Antibody Fv design against a Marinomonas carrier domain-containing protein

The starting design is an antibody Fv that sits across helices and loops of a carrier domain-containing protein from an unclassified Marinomonas. All structures and outcomes here are computed predictions, untested by experiment.

Target, possibly a single domain: MSNYAASIPENKLALRSCLLSLLQGVNDLDEQENLVYYGLGSLQIMNLSIYWRNAGLAVNFIDLVKTPTLAAWWQLIEEKH

Starting design: VH: QVQLQESGPGLVAPSQSLSITCTVSGFSLTNYPINWVRQPPGKGLEWLGMIHLDGSANYNSALKSRLSISKDNSKSQVFLKMNSLHTDDTARYYCARPGTRPKIYWGQGTTLTVSS VL: DIVLTQSPASLSASVGETVTITCRASGNVFLILAWYQQKQGKSPQLLVYSASNLLDGVPSRFSGSGSGTQYSLKINSLQPEDFGSYYCQHFSNFPRTFGGGTKLEIK

This is the structural model for those sequences.
Amino acid sequence: MSNYAASIPENKLALRSCLLSLLQGVNDLDEQENLVYYGLGSLQIMNLSIYWRNAGLAVNFIDLVKTPTLAAWWQLIEEKH
Amino acid sequence: QVQLQESGPGLVAPSQSLSITCTVSGFSLTNYPINWVRQPPGKGLEWLGMIHLDGSANYNSALKSRLSISKDNSKSQVFLKMNSLHTDDTARYYCARPGTRPKIYWGQGTTLTVSS
Amino acid sequence: DIVLTQSPASLSASVGETVTITCRASGNVFLILAWYQQKQGKSPQLLVYSASNLLDGVPSRFSGSGSGTQYSLKINSLQPEDFGSYYCQHFSNFPRTFGGGTKLEIK
């Protein structure tokens, strides 16, 4: 796991880079596209939630899977950080 | 406008191979994965596989040994190949793309009949 | 692989009735479950994603619910246009799988 994935993304671009590193061959990601349909799995989402919670972000797995988009996840990060 | 259109041979004999083409327009295959789904007559939907943006694929576990998905980004085409056809492979075959604000775009489907 | 078992397989109901279709998963799908409607001769259409989120344009008489391994699609006050087949599908991991489907016939 990269060091940068173990910390809370500092901005939306950092979150985008984190997500692109988890998806196969994705070089550009529309922020409203459903990440699960691009192949992001429940284990990857769970690991992100654990890493972010260990770094102090109060975001849980259920919040992430309910609306699994870059835009929605960034909104949660902003609200909880 | 986003469109997907499947085309294939219509009728094939058992033990032969199938190749179905999904031709897409209104978007680039470098930006979206493509799923294949089939539906036997009067029966339910069966997921066949997904090709990722980089050309790698995940497959239905039961069909994996007979199934290959590939694409040609420059031709806007995705290919479904299946070997060793059985009559049980008779179905309507669809390709589908994920969409914005999670709409899914489907092709109209193309029918394959496997019969002697 | 996760197997989705839908029930009932078929169902007849009158306009104005409320029906519930269920989807049971052989393992936890973590709310990463969608519902589709398919009219005869047409491609499937997404109704619900992430177990309970209605796609824009889907009538509010549709609702999805559930968690873990147990999920439901409820249709309040059935309309004639609701007739067709309904499928659940999970996206929790690969491979994706569909439920066996439910055929809804309006009396």
């Amino acid at each position: 796991m990269s060091n940068y994935a173990a910390s809370i993304p500092e901005n939306k671009l950092a979150l985008r880079s984190c997500l692109l590193s988890l998806l196969q061959g994705v070089n550009d990601l529309d922020e409203q596209e459903n990440l699960v349909y691009y192949g992001l799995g429940s284990l990857q989402i769970m690991n992100l939630s654990i890493y972010w919670r260990n770094a102090g972000l109060a975001v849980n797995f259920i919040d992430l899977v309910k609306t699994p988009t870059l835009a929605a996840w960034w909104q949660l990060i902003e609200e909880k950080h | 406008q986003v469109q997907l259109q499947e085309s294939g041979p219509g009728l094939v004999a058992p033990s032969q191979s199938l190749s179905i083409t999904c031709t897409v327009s209104g978007f680039s295959l470098t930006n979206y994965p493509i799923n294949w789904v089939r539906q036997p007559p009067g029966k339910g939907l069966e997921w066949l596989g997904m090709i990722h943006l980089d050309g790698s694929a995940n497959y239905n576990s039961a069909l994996k040994s007979r199934l290959s998905i590939s694409k040609d980004n420059s031709k806007s085409q995705v290919f479904l190949k299946m070997n060793s056809l059985h009559t049980d492979d008779t179905a309507r075959y669809y390709c589908a793309r994920p969409g914005t604000r999670p709409k899914i775009y489907w092709g109209q489907g193309t029918t394959l009949t496997v019969s002697s | 692989d996760i197997v989705l078992t839908q029930s009932p397989a078929s169902l007849s109901a009158s306009v104005g009735e409320t029906v519930t279709i269920t989807c049971r998963a052989s393992g936890n799908v973590f709310l990463i479950l969608a519902w589709y409607q398919q009219k005869q001769g047409k491609s499937p259409q997404l109704l619900v994603y992430s177990a309970s989120n209605l796609l824009d344009g889907v009538p509010s008489r549709f609702s999805g619910s559930g968690s873990g391994t147990q999920y439901s699609l409820k249709i309040n006050s059935l309309q004639p246009e609701d007739f067709g087949s309904y499928y659940c599908q999970h996206f929790s991991n690969f491979p994706r799988t569909f439920g066996g489907g439910t055929k809804l016939e309006i009396k």

Numbering is sequential along each chain. Binder residues are labelled VH or VL, and unlabelled residues are the target's. VH covers Gln24 to Val26, Gln32, Glu33, Tyr37 and Tyr38. VL covers Val36, Tyr37, Ser42 and the surface from Phe61 to Lys66.

The first candidate has phenylalanine in place of VH His52, glutamine in place of VH Leu53, asparagine in place of VH Pro102 and aspartate in place of VL Ser92. The originals respectively hydrogen-bond to Gln24, cover Gly25 and Val26, graze Asn34 and Tyr37, and hydrogen-bond to Ser42. After these substitutions, predicted affinity is higher, and this becomes the running best. VH Gln53 gains a backbone hydrogen bond with Gly25, and VH Asn102 bonds to Asn34 while resting on Tyr37. Better polar pairing may explain the shared gain.

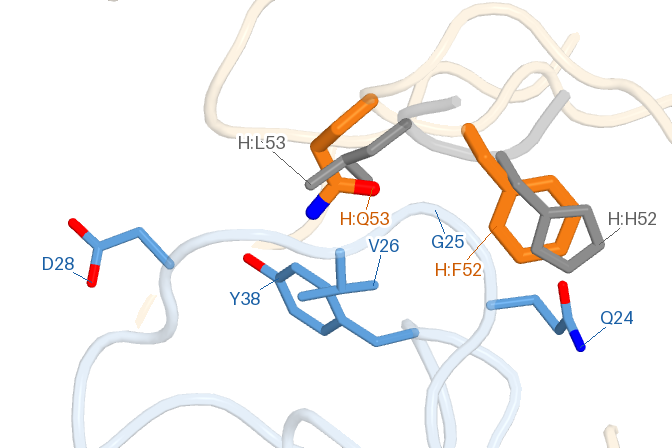
VH Leu53 to glutamine and VH His52 to phenylalanine, with old side chains gray, new ones orange, and target residues including Gln24, Gly25 and Val26 blue. Here and below, any dashes link polar atoms that lie close in one sampled model; only those that persist from model to model count as bonds in the text.

The next has glutamine in place of VH Pro98, aspartate in place of VL Asn53, leucine in place of VL Phe91 and proline in place of VL Asp92. The originals touch Val36 to Tyr38, Lys66 and Ser42. Put simply, the set is predicted to make the binder stick far less tightly. No reliable bound arrangement emerges, so contacts cannot identify the cause.

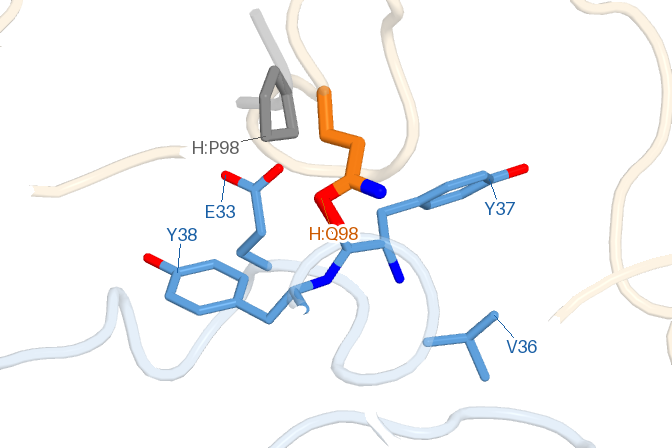
VH Pro98 to glutamine, with Tyr37 and Tyr38.

Another tries histidine in place of VH Tyr32, alanine in place of VH Thr100 and leucine in place of VL Ile32. Both VH residues touch Glu33, while the isoleucine meets Val36, Ser42 and Val65. For predicted binding, the combination is beneficial, and it is carried forward. VH His32 and the VH Pro98 backbone now hydrogen-bond to Tyr38, VH Ala100 rests on Gln32, and VL Leu32 keeps Ser42 and Val65. Engaging Tyr38 may be what helps.

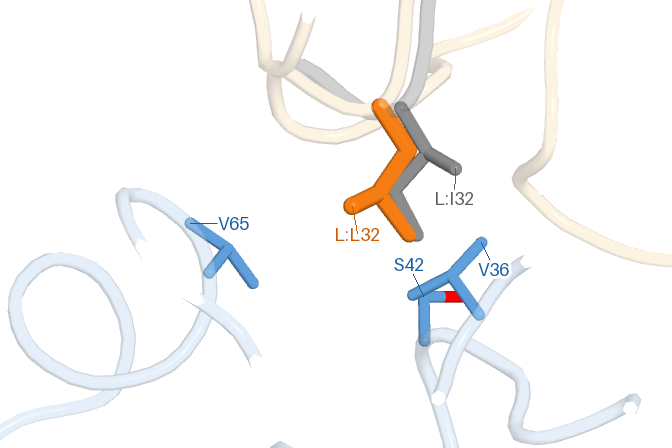
VL Ile32 to leucine, with Val36, Ser42 and Val65.

Next come alanine in place of VH Asn102, tyrosine in place of VL Leu32, tryptophan in place of VL Ser50 and methionine in place of VL Arg96. The leucine touches Ser42 and Val65; the others hydrogen-bond to Asn34, Tyr37 or the target backbone. The prediction is a much worse binder, with no dependable placement. Removing polar partners while adding large rings plausibly spoils the fit.

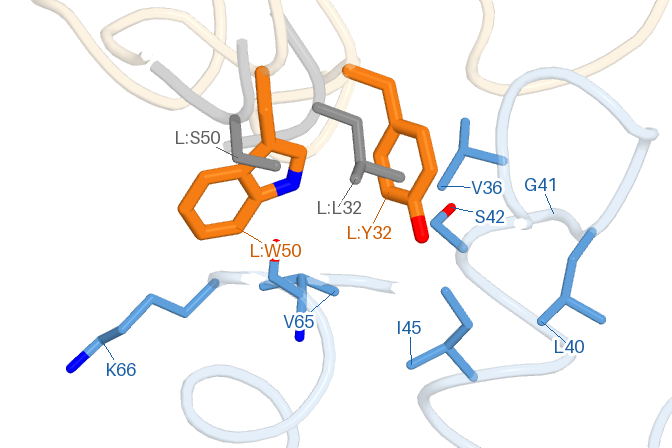
VL Leu32 to tyrosine and VL Ser50 to tryptophan, with Ser42, Val65 and Lys66.

Phenylalanine in place of VH Asn31 and leucine in place of VH Gly99 alter residues that only graze Asp28, Glu33 and Tyr38. Next to the running best, this variant is predicted to bind far worse. The ring meets Asp28, the leucine gains little, and hydrogen bonds to Tyr37 and Tyr38 disappear. The VH loop may need glycine's flexibility.

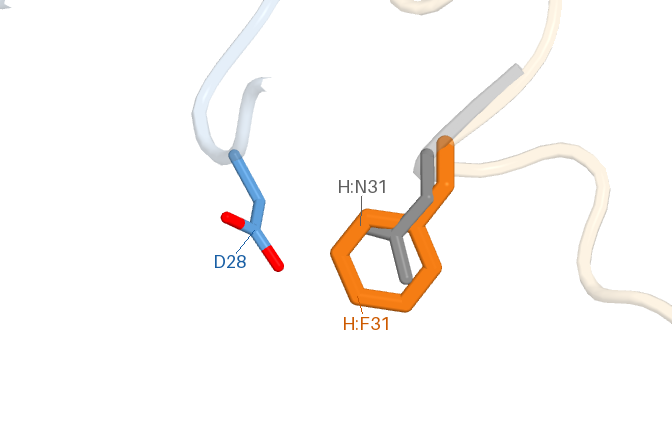
VH Asn31 to phenylalanine, with Asp28.

A further candidate has glutamate in place of VH Gly99, glycine in place of VH Ala100, methionine in place of VL Phe30 and isoleucine in place of VL Leu32. The VH pair lies by Gln32 and Glu33; the VL pair covers Ser42, Met46, Phe61 and Val65. After these substitutions, computed affinity is much lower. VL Met30 misses Met46, and the glutamate sits near Glu33, where like charges may repel.

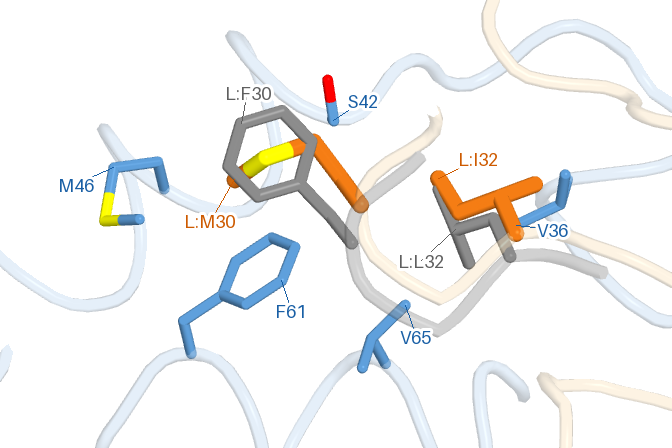
VL Phe30 to methionine and VL Leu32 to isoleucine, with Met46, Phe61 and Val65.

Phenylalanine in place of VL Leu31, tyrosine in place of VL Phe91 and glutamate in place of VL Phe94 alter contacts with Ile62 and Val65, Val36 and Tyr37, and Gly39, respectively. Put simply, the binder is expected to stick about as before, and the set is not kept. The new rings preserve the packing, and losing Gly39 appears tolerable.

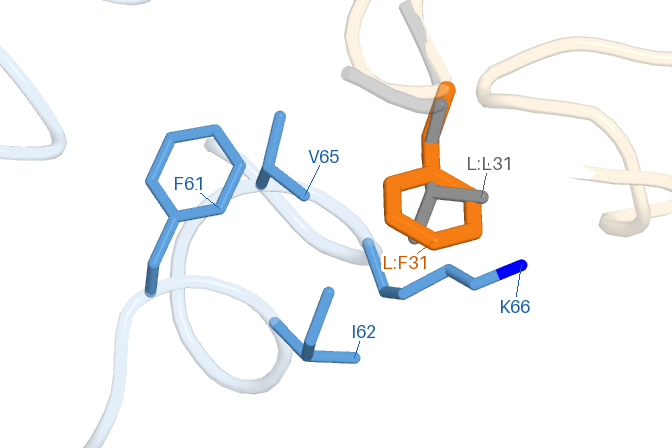
VL Leu31 to phenylalanine, with Ile62, Val65 and Lys66.

Then come leucine in place of VL Phe30, isoleucine in place of VL Leu32, lysine in place of VL Ser50 and leucine in place of VL Phe91. The serine hydrogen-bonds to the Val65 and Lys66 backbone; the others cover a patch including Val36, Ser42 and Met46. For modelled binding, this is very harmful. The new residues lose those bonds and miss Val36, Ser42 and Met46, suggesting that leucines cannot fill the space the rings leave.

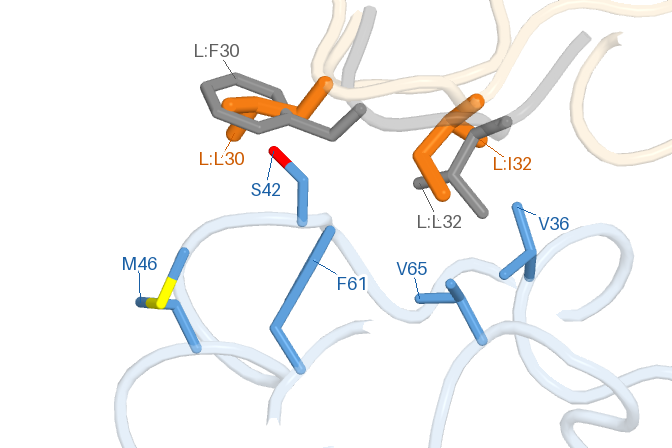
VL Leu32 to isoleucine and VL Phe30 to leucine, with Ser42, Phe61 and Val65.

Histidine in place of VH Gln53, tyrosine in place of VH Asp54 and threonine in place of VH Ala100 change residues resting on Val26, Gly25 and Gln32. The change is predicted to be roughly neutral and is not adopted. The histidine bonds to the Leu23 and Gln24 backbone and the tyrosine meets Gln24, perhaps offsetting Gln24 contacts that their neighbours lose.

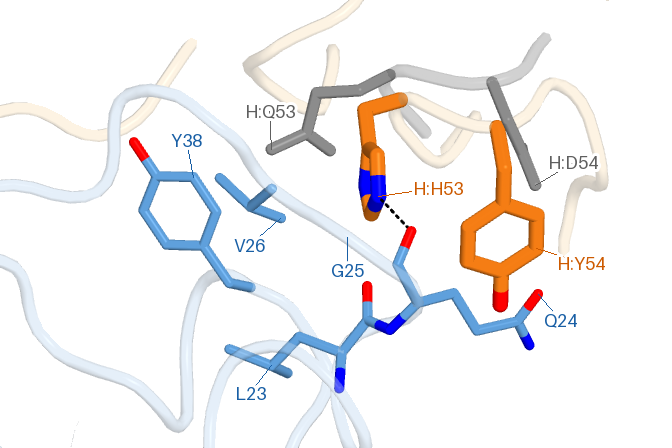
VH Gln53 to histidine and VH Asp54 to tyrosine, with Leu23, Gln24 and Val26.

Leucine in place of VH Phe52, which rests on Gln24, comes with aspartate in place of VL Tyr49, a framework residue grazing Asn34, Tyr37 and Lys66. Next to the running best, predicted binding is worse. The aspartate hydrogen-bonds to Asn34 and Tyr37, but the leucine hardly reaches Gln24. The new bonds may not repay the lost packing.

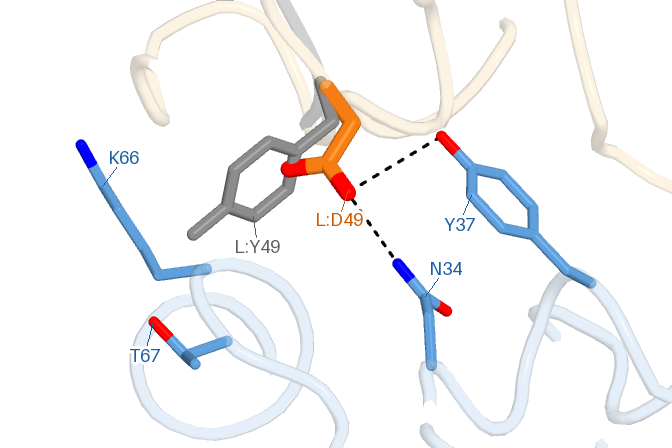
VL Tyr49 to aspartate, with Asn34 and Tyr37.

Leucine in place of VH Phe52 recurs with aspartate in place of VL Leu32 and arginine in place of VL Phe91. The originals touch Gln24, Ser42 and Val65, and Val36 and Tyr37, respectively. After these substitutions, predicted affinity is far lower. The arginine bonds to Tyr37, but the aspartate only brushes Val36. Charges probably suit this valine-lined patch poorly.

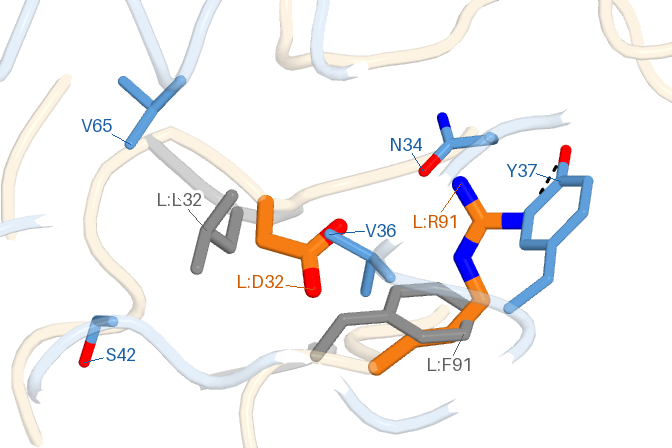
VL Phe91 to arginine and VL Leu32 to aspartate, with Val36, Tyr37 and Val65.

Another candidate has lysine in place of VH Asn31, asparagine in place of VH Asp54 and valine in place of VH Arg101. These respectively graze Asp28, touch Gly25 and bond backbone to backbone with Gln32. Put simply, the modelled grip is about the same, and the running best stands. The lysine forms a salt bridge with Asp28, the asparagine's backbone bonds to Gly25, and the valine keeps the Gln32 bond. Hydrogen bonds lost elsewhere may cancel the gains.

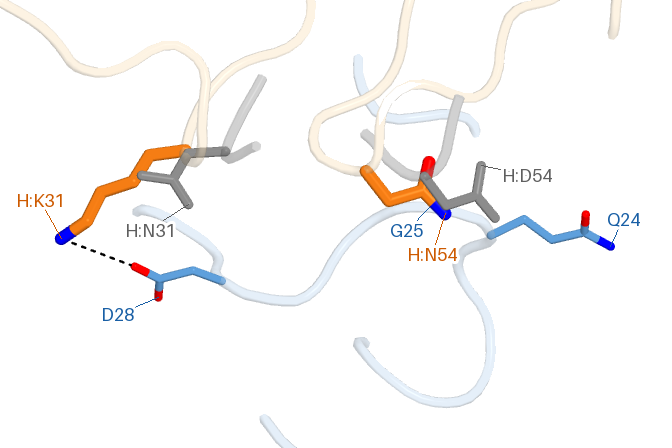
VH Asn31 to lysine and VH Asp54 to asparagine, with Gly25 and Asp28.

Next are tyrosine in place of VH Phe52, valine in place of VH Ala100, asparagine in place of VL Ser50 and isoleucine in place of VL Phe94. The originals meet Gln24, Gln32, the Val65 and Lys66 backbone, and Gly39. For predicted binding, the set is very harmful. The tyrosine and isoleucine find no lasting contact and the asparagine loses Lys66, losses that probably add up.

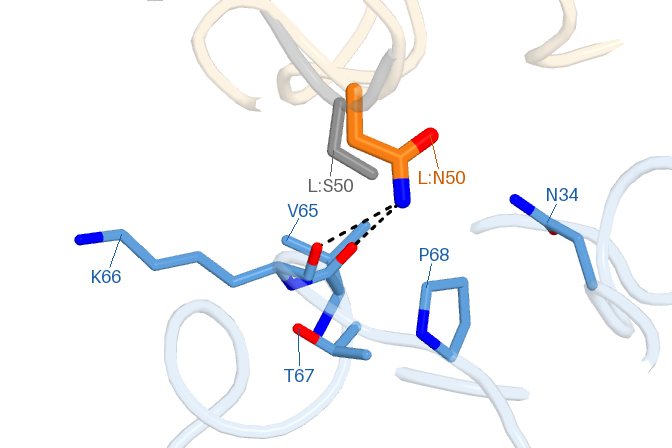
VL Ser50 to asparagine, with Val65, Lys66 and Pro68.

Asparagine in place of VH Gln53, which rests on Val26, is paired with aspartate in place of VL Asn53, which bonds to the Lys66 backbone. The prediction is a worse binder. VH keeps Val26, but the VL bond disappears, possibly because aspartate cannot donate a hydrogen bond to a backbone carbonyl.

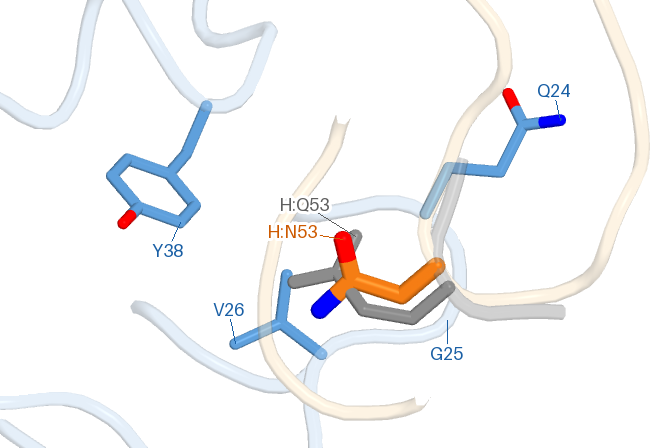
VH Gln53 to asparagine, with Gly25 and Val26.

Then come phenylalanine in place of VH Ser56, isoleucine in place of VL Phe30, tyrosine in place of VL Leu32 and asparagine in place of VL Phe94. The serine bonds to Gln24; the others cover Gly39, Ser42, Met46, Phe61 and Val65. Next to the running best, this variant is expected to bind far worse. The tyrosine still packs, but the isoleucine keeps only Phe61 and the other new residues disengage, which likely loosens the interface.

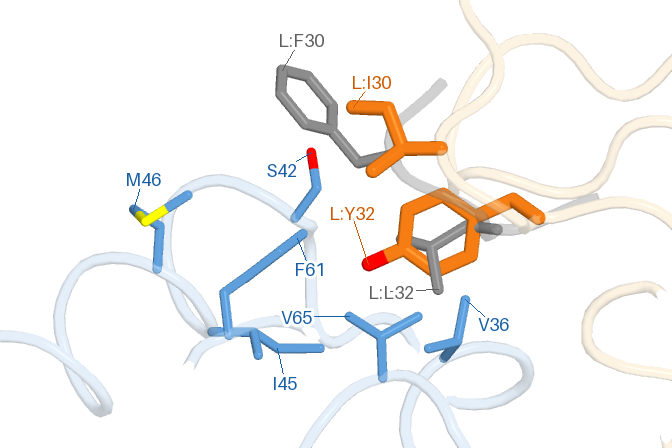
VL Leu32 to tyrosine and VL Phe30 to isoleucine, with Ser42, Phe61 and Val65.

Another set has phenylalanine in place of VH His32, lysine in place of VH Gly99, leucine in place of VH Asn102 and glutamine in place of VL Phe30. The originals respectively bond to Tyr38, graze Glu33, bond to Asn34 and Tyr37, and cover Ser42, Met46 and Phe61. After these substitutions, computed affinity is much lower. The nonpolar replacements lose those hydrogen bonds and the glutamine misses Met46, any of which may contribute.

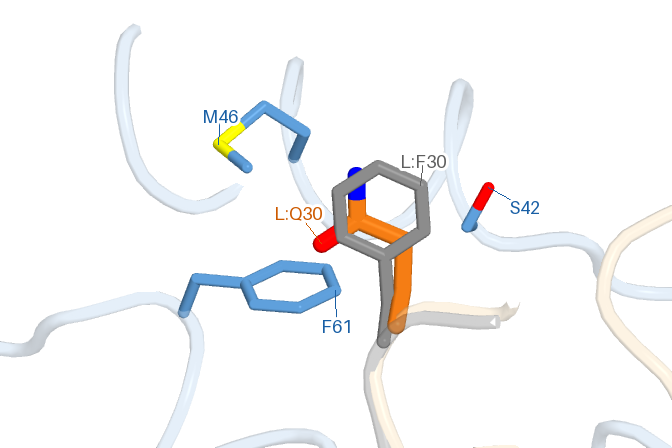
VL Phe30 to glutamine, with Ser42, Met46 and Phe61.

Valine in place of VH Pro33, which rests on Tyr38, accompanies arginine in place of VL Asn53, which bonds to the Lys66 backbone. Put simply, the pair is predicted to make the binder stick more tightly, and both are kept. The valine retains Tyr38, while the arginine keeps the backbone bond, lies along Lys66 and hydrogen-bonds to Thr67. Its longer reach may help, as may new VH contacts with Gly25 and Val26.

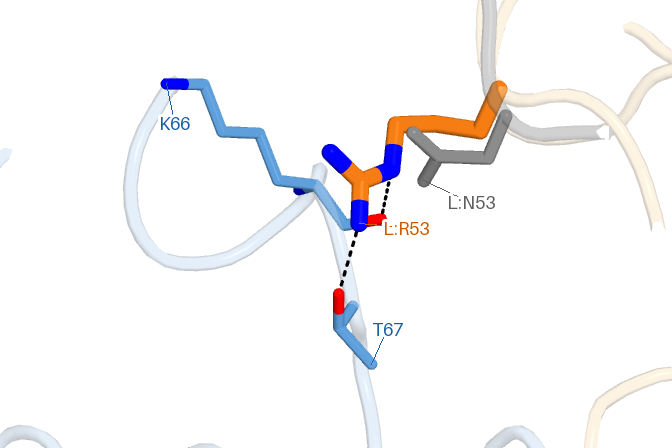
VL Asn53 to arginine, with Lys66 and Thr67.

That candidate is the overall best, predicted to bind far better than the start. It carries VH His32, Val33, Phe52, Gln53, Ala100 and Asn102, and VL Leu32, Arg53 and Asp92.

Final design: VH: QVQLQESGPGLVAPSQSLSITCTVSGFSLTNHVINWVRQPPGKGLEWLGMIFQDGSANYNSALKSRLSISKDNSKSQVFLKMNSLHTDDTARYYCARPGARNKIYWGQGTTLTVSS VL: DIVLTQSPASLSASVGETVTITCRASGNVFLLLAWYQQKQGKSPQLLVYSASRLLDGVPSRFSGSGSGTQYSLKINSLQPEDFGSYYCQHFDNFPRTFGGGTKLEIK

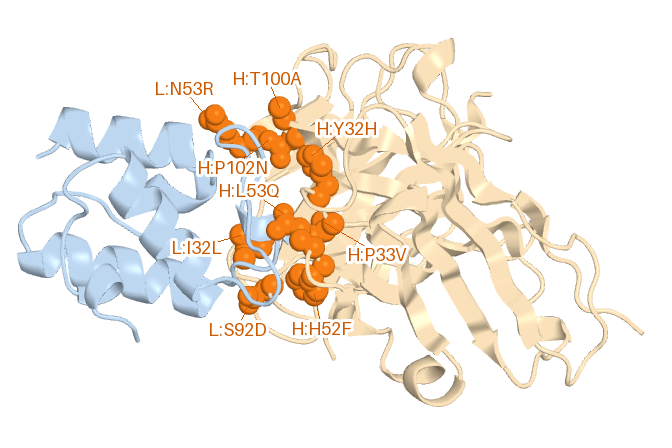
The final complex, with the target pale blue, the binder pale orange and the changed side chains as orange spheres.

Substitutions always come in groups here, so preferences at single positions are inferences. The predictions favor nonpolar packing by VL Phe30 against Phe61, VL Leu32 against Val65, and an aromatic ring at VL 91 against Val36 and Tyr37. Around this they favor hydrogen bonding: a small serine at VL 50 for the Val65 backbone, a long donor at VL 53 for Lys66 and Thr67, VL Asp92 for Ser42, VL Arg96 for the Val36 backbone, VH His32 for Tyr38, and VH Asn102 for Asn34 and Tyr37. VH Phe52 and VH Gln53 suit the loop at Gly25 and Val26. The predictions disfavor a large side chain at VH 99, replacing VL Phe30 or VH Phe52, enlarging VL Ser50, aspartate at VL 53, and charges at VL 32 and VL 91.